# Side-chain edits in a minibinder against an Anopheles MD-2-related protein

The binder covers a largely nonpolar surface of an MD-2-related lipid-recognition domain-containing protein from Anopheles, formed by an exposed strand edge and the helices and loops around it. The 66-residue minibinder meets this surface with two helices and a short strand. All structures and binding effects described here are computed, and none has been measured in a laboratory.

Target sequence: MVKSTGLVYRVLLYLCVALSFAPTNGAQDIFSILKPGNPLATIGRKKLFVTRVGQCVGKKNLPVYVPDMRITAHNRTSYVVSGEVHFRENVPSYRLSVAVKQCDDIRATVNCRPFLSNIVNTDGCALLHASGTMYDEYLQNFRPPLRCPFWNGTYVMGATLVDDGLVKFLPGSGSTFWEVRMTGRVKDRLMFCVVMQLNVRPKKSTNKRN

Starting binder: MKTESEILREQTIAKAIEVGPIFAKNRVEGGDVVLSNEEFLKFFDLFNLMRRFYHAVKREAEEARQ

Predicted starting complex, target first:
């Protein structure tokens, strides 16, 4: 009786997870890797191209300015990124927002739609300072260290290797464009807007006769 | 006996089941999802489990070719 109720509850919760991504087209594809008998080896046949990390287009006059970062291929599946973050004023705290957009072509002109809802965290500093996260090493590459409160001045990110592991889960069989937008606000004032843009392409087969 | 990828798949499914209700419960009008630090970190944990699952599947497939 309790076990039967627990099983039904678990199934309903799984559907709720799937439906939580349903308002964004393509969100259900994130969970396709969870199906039995569908190994990730075919999904791993995707090639990542990080094309831009920098200031959101049309957002020139923000208190935080991020010139386009330098992106250098490290090997076929990873990149080295370096650059600067300029604070034109002190930023003691901020509210973080993260959004992900997907398009069905590398030029971002076909079927562009949200992949993830705008995800909001009201205490970006506490999240930034959390230990044991997958981004701890990246934050340690900043001089001065990138942590709140941010001071007026320049924070330099030294050469940082970007892990492409999560990109393998992105849906789609053809070439796609992806944009991750991160914004920070103090009340209603936009303090920073940074994008990472990337292309995902299927690897080409070299055996044309089969 | 379960392989590493089978264990990680189960852990990833369990985490996804944990995270989904948080998204639904915390959605506000307009479609935004508001997460606390702990809730946001659970979301990151899901993606980290997915990465670990992928690497385990990849390694196990390479071992099976030997």
């Amino acid at each position: 009786m309790v076990k039967s109720t627990g099983l039904v509850y678990r199934v309903l919760l799984y559907l709720c997870v799937a439906l939580s991504f349903a308002p964004t087209n393509g969100a259900q594809d994130i969970f396709s890797i969870l199906k039995p008998g569908n190994p990730l080896a075919t999904i791993g046949r995707k090639k990542l191209f990080v094309t831009r990390v920098g200031q959101c287009v049309g957002k020139k006059n923000l208190p935080v300015y991020v010139p386009d970062m330098r992106i250098t291929a490290h090997n076929r599946t990873s990149y080295v990124v370096s650059g600067e973050v300029h604070f034109r004023e002190n930023v003691p705290s901020y509210r973080l927002s993260v959004a992900v957009k997907q398009c069905d072509d590398i030029r971002a002109t076909v079927n562009c739609r949200p992949f993830l809802s705008n995800i909001v965290n009201t205490d970006g500093c506490a999240l930034l300072h959390a230990s044991g996260t997958m981004y701890d090493e990246y934050l340690q590459n900043f001089r001065p260290p990138l942590r709140c409160p941010f001071w007026n001045g320049t924070y330099v990110m030294g050469a940082t290797l970007v892990d492409d592991g999560l990109v393998k889960f992105l849906p789609g069989s053809g070439s796609t464009f992806w944009e991750v937008r991160m914004t920070g606000r103090v009340k209603d004032r936009l303090m920073f807007c940074v994008v990472m843009q990337l292309n995902v392409r299927p690897k080409k087969s070299t055996n044309k006769r089969n | 006996m379960k392989t590493e990828s089978e264990i990680l798949r189960e852990q990833t499914i369990a985490k996804a089941i944990e995270v989904g209700p948080i998204f639904a419960k915390n959605r506000v009008e307009g479609g935004d999802v508001v997460l606390s630090n702990e809730e946001f970190l659970k979301f990151f944990d899901l993606f980290n489990l997915m990465r670990r699952f992928y690497h385990a599947v990849k390694r196990e497939a390479e071992e099976a070719r030997q």

Initially, binder V33 and L35 form backbone hydrogen bonds along the target's N118 to N121 segment. The binder's first helix reaches target L34 and I119, while its second runs from target L127 toward F169. Each mutant is built on the current lead, the best design up to that point, and edited positions always belong to the binder.

## S to R at position 36

The mutant with S to R at position 36 is predicted to keep the binding strength of the starting design, which remains the current lead. Both side chains only graze target N121 from this loop. Although the binder shifts, the long, charged arginine finds no new partner.

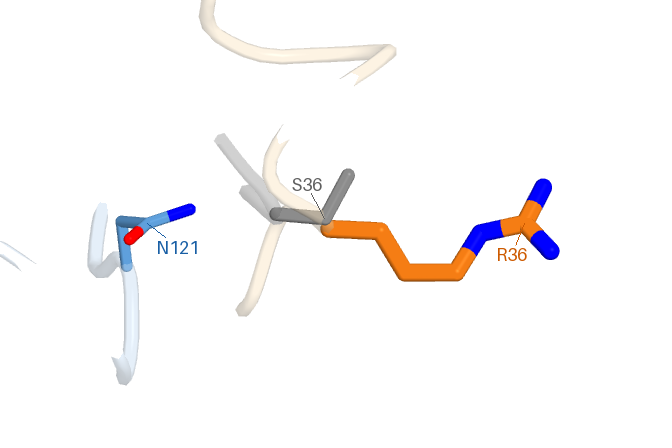
S to R at position 36 beside target N121, with the old side chain gray, the new one orange and target residues blue. Each close-up shows one of several predicted models, with close polar atoms joined by dashes; the description keeps to bonds found in a majority of the models.

## V to R at position 34

Judged against the current lead, V to R at position 34 confers no appreciable change in predicted binding and is not kept. Arginine rests against target V120, which the strand's valine scarcely reaches. The binder also moves, gaining contact with target P36 but losing Y135, I33 and P39.

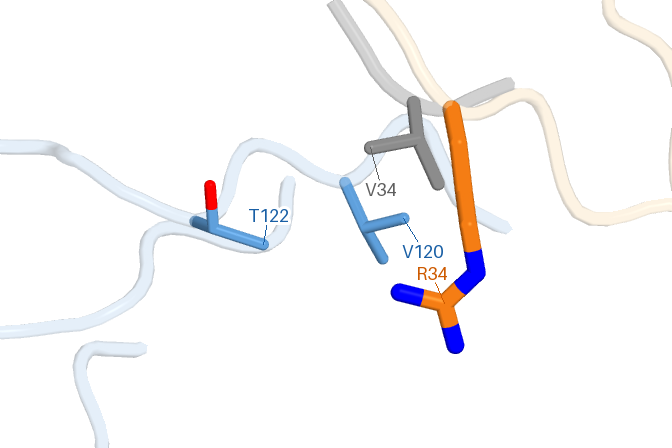
V to R at position 34, with target V120 and T122.

## N to Q at position 37

The computed effect of N to Q at position 37 on binding is neutral, so asparagine stays. At the start of the second helix, it hydrogen-bonds to target N121 and touches A126 and L127. Glutamine, one methylene longer, retains only A126, suggesting that the hydrogen bond is dispensable in this setting.

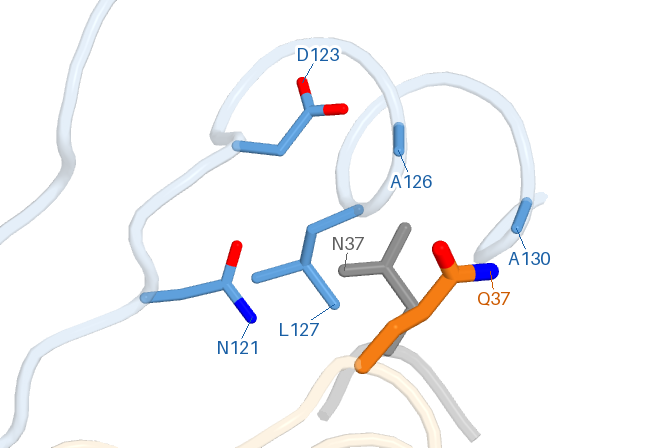
N to Q at position 37, with target N121, A126 and L127.

## R to M at position 9

The effect of R to M at position 9 on modelled binding is neutral, and the edit is set aside. This first-helix arginine donates a hydrogen bond to the backbone of target L34. Methionine cannot do so and makes no lasting contact, so that bond appears to contribute little.

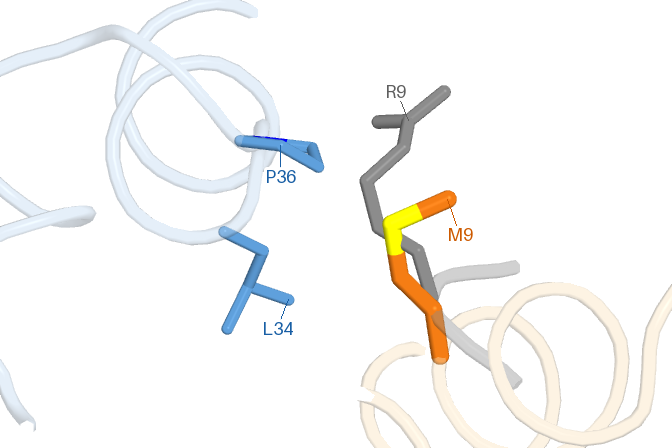
R to M at position 9, with target L34 and P36.

## L to S at position 35 and V to I at position 57

Together, L to S at position 35 and V to I at position 57 are expected to leave the binder about as able to bind, and neither is carried forward. Serine gives up leucine's contact with target I119 but preserves the strand's hydrogen bonds to V120 and N121, which come from the binder's backbone. In the second helix, isoleucine meets target L40 where valine meets P39. The separate effects are unresolved.

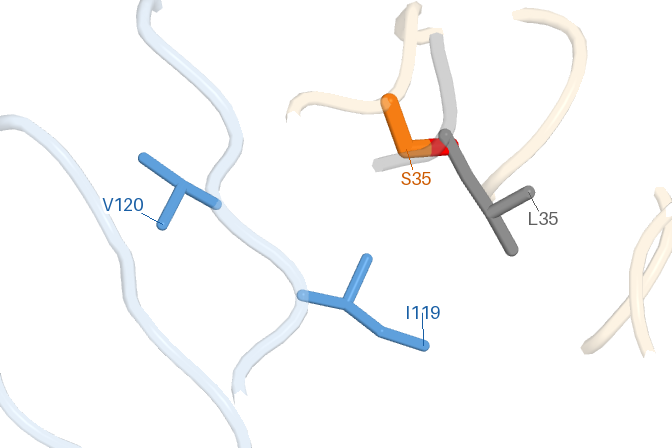
L to S at position 35, with target I119 and V120.

## R to L at position 9 and N to S at position 37

Predicted binding with R to L at position 9 and N to S at position 37 improves, and this mutant becomes the current lead. Leucine loses the bond to target L34 and only brushes V11. Serine keeps the hydrogen bond to target N121 and the contact with A126, releases L127, and adds a hydrogen bond to the backbone of D123.

As the binder resettles, the backbone of its S36 also bonds to target N121. A short hydroxyl side chain may let the helix start sit closer to the target, but neither edit is tested alone, so the gain belongs to the pair.

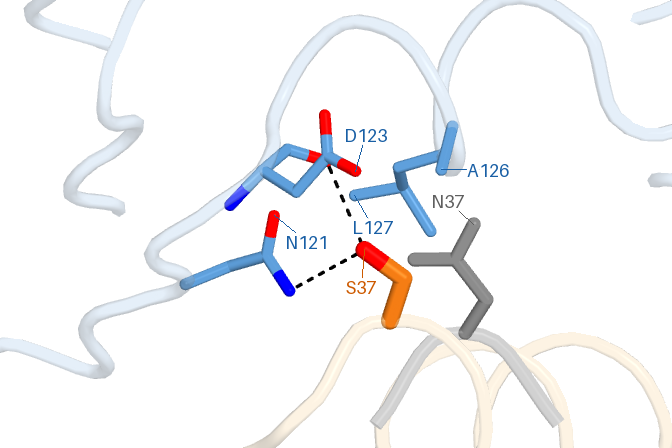
N to S at position 37, with target N121, D123, A126 and L127.

## N to E at position 48

The interaction modelled with N to E at position 48 keeps the strength of the current lead, which is retained. Asparagine lies against target M134 from the second helix, whereas glutamate hardly reaches it. The added negative charge forms no salt bridge.

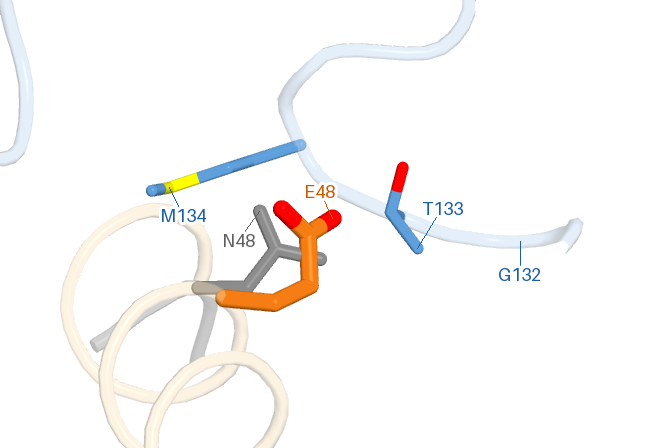
N to E at position 48, with target G132, T133 and M134.

## F to L at position 44

Judged against the current lead, F to L at position 44 confers greatly improved predicted binding and is carried forward. This second-helix phenylalanine contacts target L127, M134 and Y135, while leucine touches only Y135. The binder shifts, however, so that its R27 hydrogen-bonds to target S117 and its F43 reaches target I119. One inference is that the rigid ring crowds this site, and that a smaller hydrophobic group lets the surrounding interface seat better.

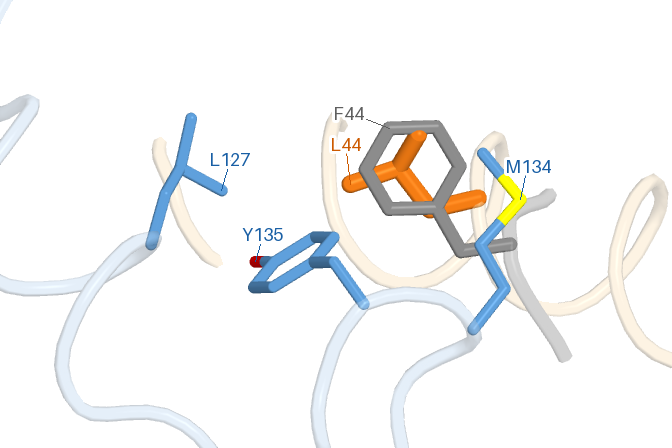
F to L at position 44, with target L127, M134 and Y135.

## S to Y at position 37

The computed effect of S to Y at position 37 on binding is strongly detrimental, and serine is kept. Tyrosine leans on target A126 and L127 but forfeits serine's hydrogen bonds to N121 and the D123 backbone. Since glutamine loses the N121 bond without penalty in the earlier mutant, the likelier causes are the ring's bulk and the lost bond to D123.

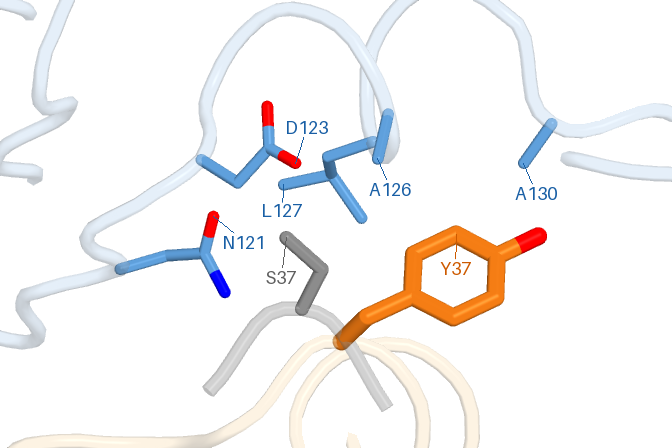
S to Y at position 37, with target N121, D123, A126 and L127.

## E to T at position 6

The effect of E to T at position 6 on predicted binding is neutral, leaving the current lead in place. Early in the first helix, glutamate only skims target R10, and threonine has no persistent partner. The opposite charges seem too loosely associated to matter.

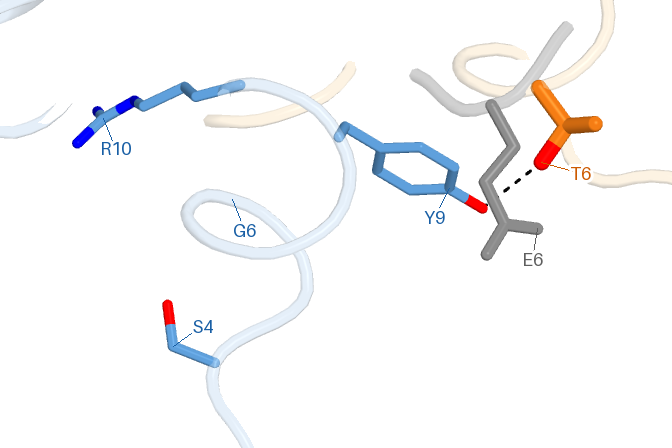
E to T at position 6, with target S4, G6, Y9 and R10.

## I to F at position 13

The mutant with I to F at position 13 is expected to be just as able to bind, and it is not adopted. Isoleucine makes glancing contact with target L13, while phenylalanine spreads from the first helix across target V11, L12 and L15. The contacts do not explain why this added nonpolar packing brings no gain.

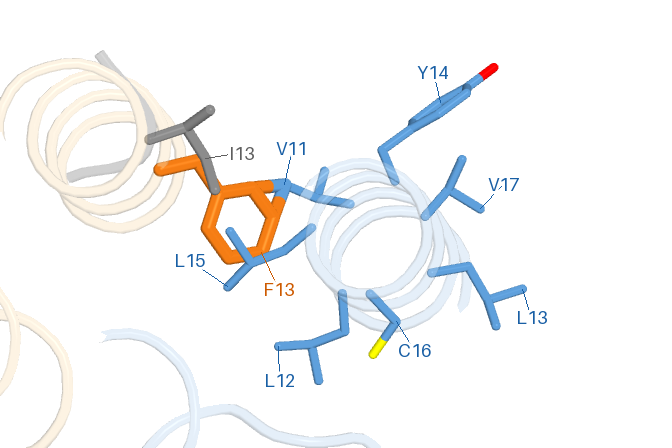
I to F at position 13, with target V11, L12, L13 and L15.

## T to V at position 12 and F to I at position 40

Modelled binding with T to V at position 12 and F to I at position 40 worsens, and both edits are dropped. Neither residue at position 12, in the first helix, consistently touches the target. In the second helix, isoleucine keeps target I119, N121 and L127 but lacks phenylalanine's reach to V98.

The binder moves, its F23 and F43 leave target I119, and its R27 loses the bond to target S117. Removing the ring plausibly loosens this hydrophobic cluster, although a contribution from position 12 cannot be excluded.

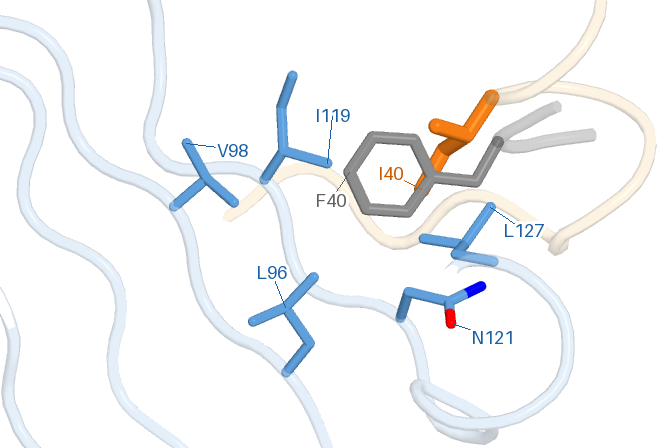
F to I at position 40, with target V98, I119, N121 and L127.

## N to M at position 48

The interaction made with N to M at position 48 is predicted to match the current lead in strength, so asparagine remains. Despite being nonpolar, methionine abandons asparagine's contact with target M134 and merely grazes G132. Like the glutamate mutant, it suggests that this position has little preference.

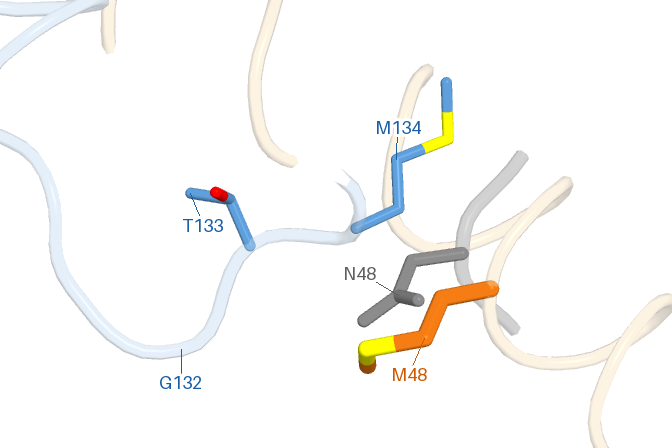
N to M at position 48, with target G132, T133 and M134.

## F to L at position 53

Judged against the current lead, F to L at position 53 confers essentially no change in computed binding and is not retained. Phenylalanine contacts target L40 and F169 from late in the second helix, while leucine just brushes F169. The ring's packing therefore appears expendable.

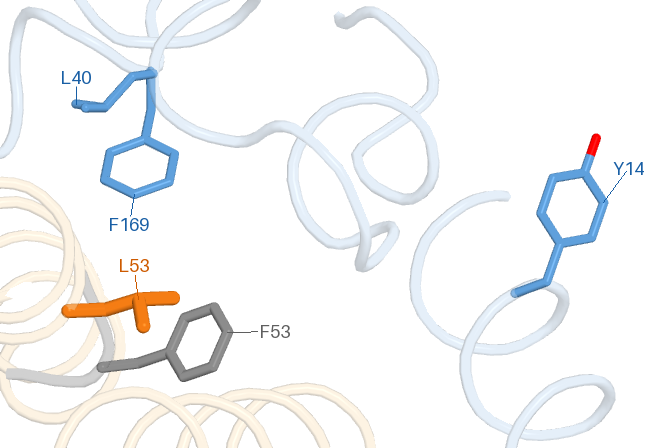
F to L at position 53, with target Y14, L40 and F169.

## Y to T at position 54

The predicted effect of Y to T at position 54 on binding is neutral, and tyrosine stays. Its ring spans target I43, G165, K168 and F169, whereas threonine touches only G165 and hydrogen-bonds to its backbone. That bond, with new contacts from the binder's first helix, may offset the lost packing.

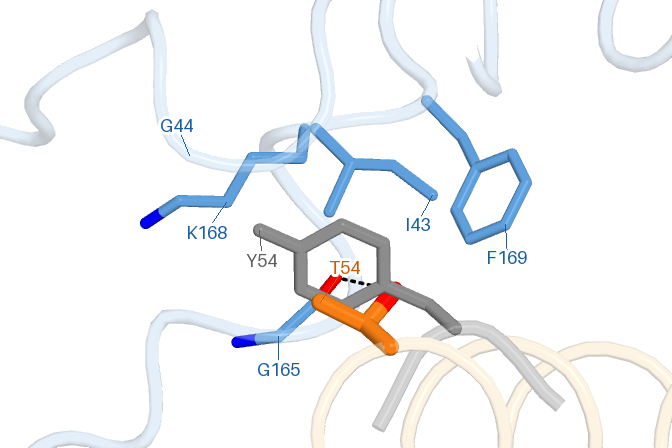
Y to T at position 54, with target I43, G165, K168 and F169.

## V to A at position 33

The edit V to A at position 33 is expected to leave the binder less able to bind, and it is rejected. Both residues make the same backbone hydrogen bonds with target N118 and V120, but in the mutant binder F43 loses target I119. Branched valine favors strand geometry more than alanine does, so it may steady the strand and the adjacent packing.

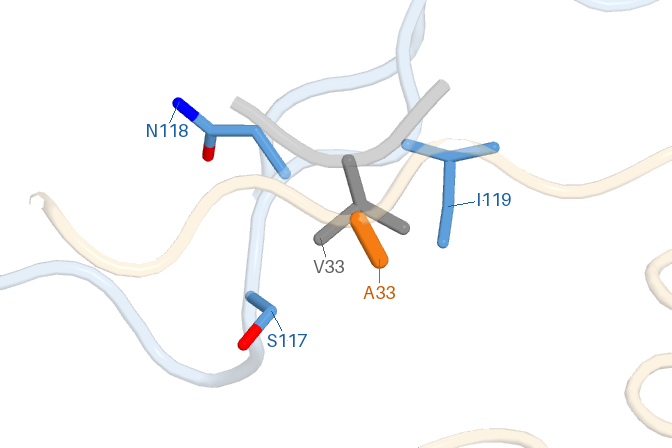
V to A at position 33, with target S117, N118 and I119.

## F to L at position 47

Computed binding with F to L at position 47 improves, making this mutant the current lead. Both side chains meet target M134 and L166 from the middle of the second helix, and neighboring binder L46 now reaches target I30. The smaller leucine may fit the same nonpolar patch more comfortably, though the contacts alone do not establish this.

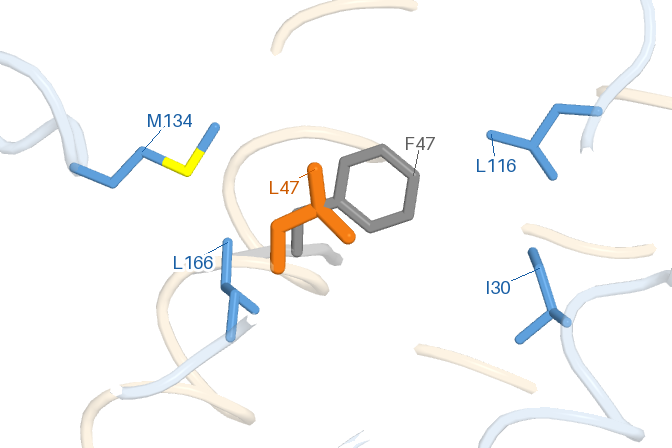
F to L at position 47, with target I30, L116, M134 and L166.

## L to I at position 46

The mutant with L to I at position 46 keeps the predicted strength of the current lead and is not adopted. Isoleucine, which branches nearer the backbone, loses leucine's contact with target I30 and finds no substitute. That contact is thus unlikely to account for the gain at position 47.

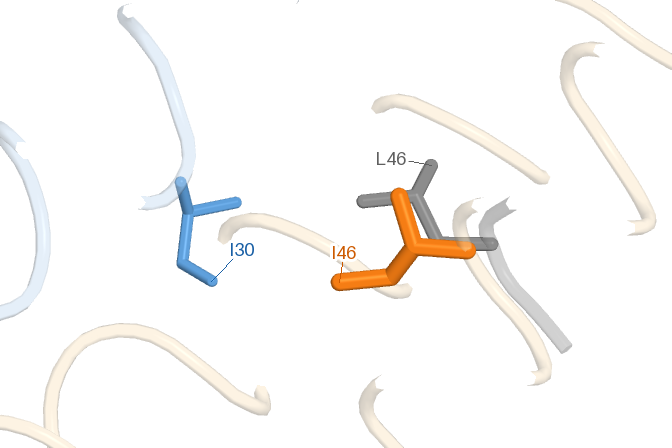
L to I at position 46, with target I30.

## The resulting design

The best design combines R to L at position 9, N to S at position 37, and F to L at positions 44 and 47. Its predicted binding is far better than that of the starting binder, and its interface is modelled with confidence.

Final binder: MKTESEILLEQTIAKAIEVGPIFAKNRVEGGDVVLSSEEFLKFLDLLNLMRRFYHAVKREAEEARQ

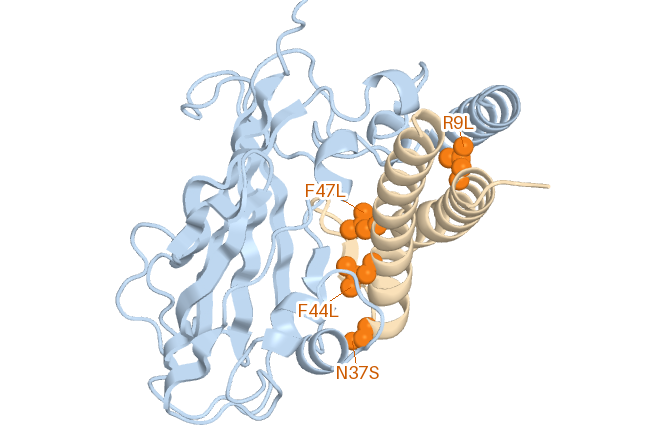
The final complex, with the target pale blue, the binder pale orange and side chains that differ from the start as orange spheres.

## What this target wants from a binder

The predictions favor a binder strand paired with the target's N118 to N121 segment through the backbones of positions 33 and 35, with valine preferred to alanine at 33. At position 37 they favor a small hydrogen-bonding serine that reaches target N121 and D123, although its advantage over asparagine is seen only alongside leucine at position 9.

Along the second helix, the preferred size of a hydrophobic side chain depends on its site. Phenylalanine appears to suit position 40, where it reaches target V98, while leucine does better at 44 and 47, facing target Y135, M134 and L166. Binder M50 against target F169 and the salt bridge from binder R51 to target D163 extend the modelled interface, but neither position is varied.

The predictions argue against tyrosine at 37, phenylalanine at 44 or 47, alanine at 33, and the combination of valine at 12 with isoleucine at 40. Adding or removing peripheral packing at 13, 53 or 54 changes little, so they favor a good fit along the strand and the adjoining part of the second helix over simply enlarging the contact surface.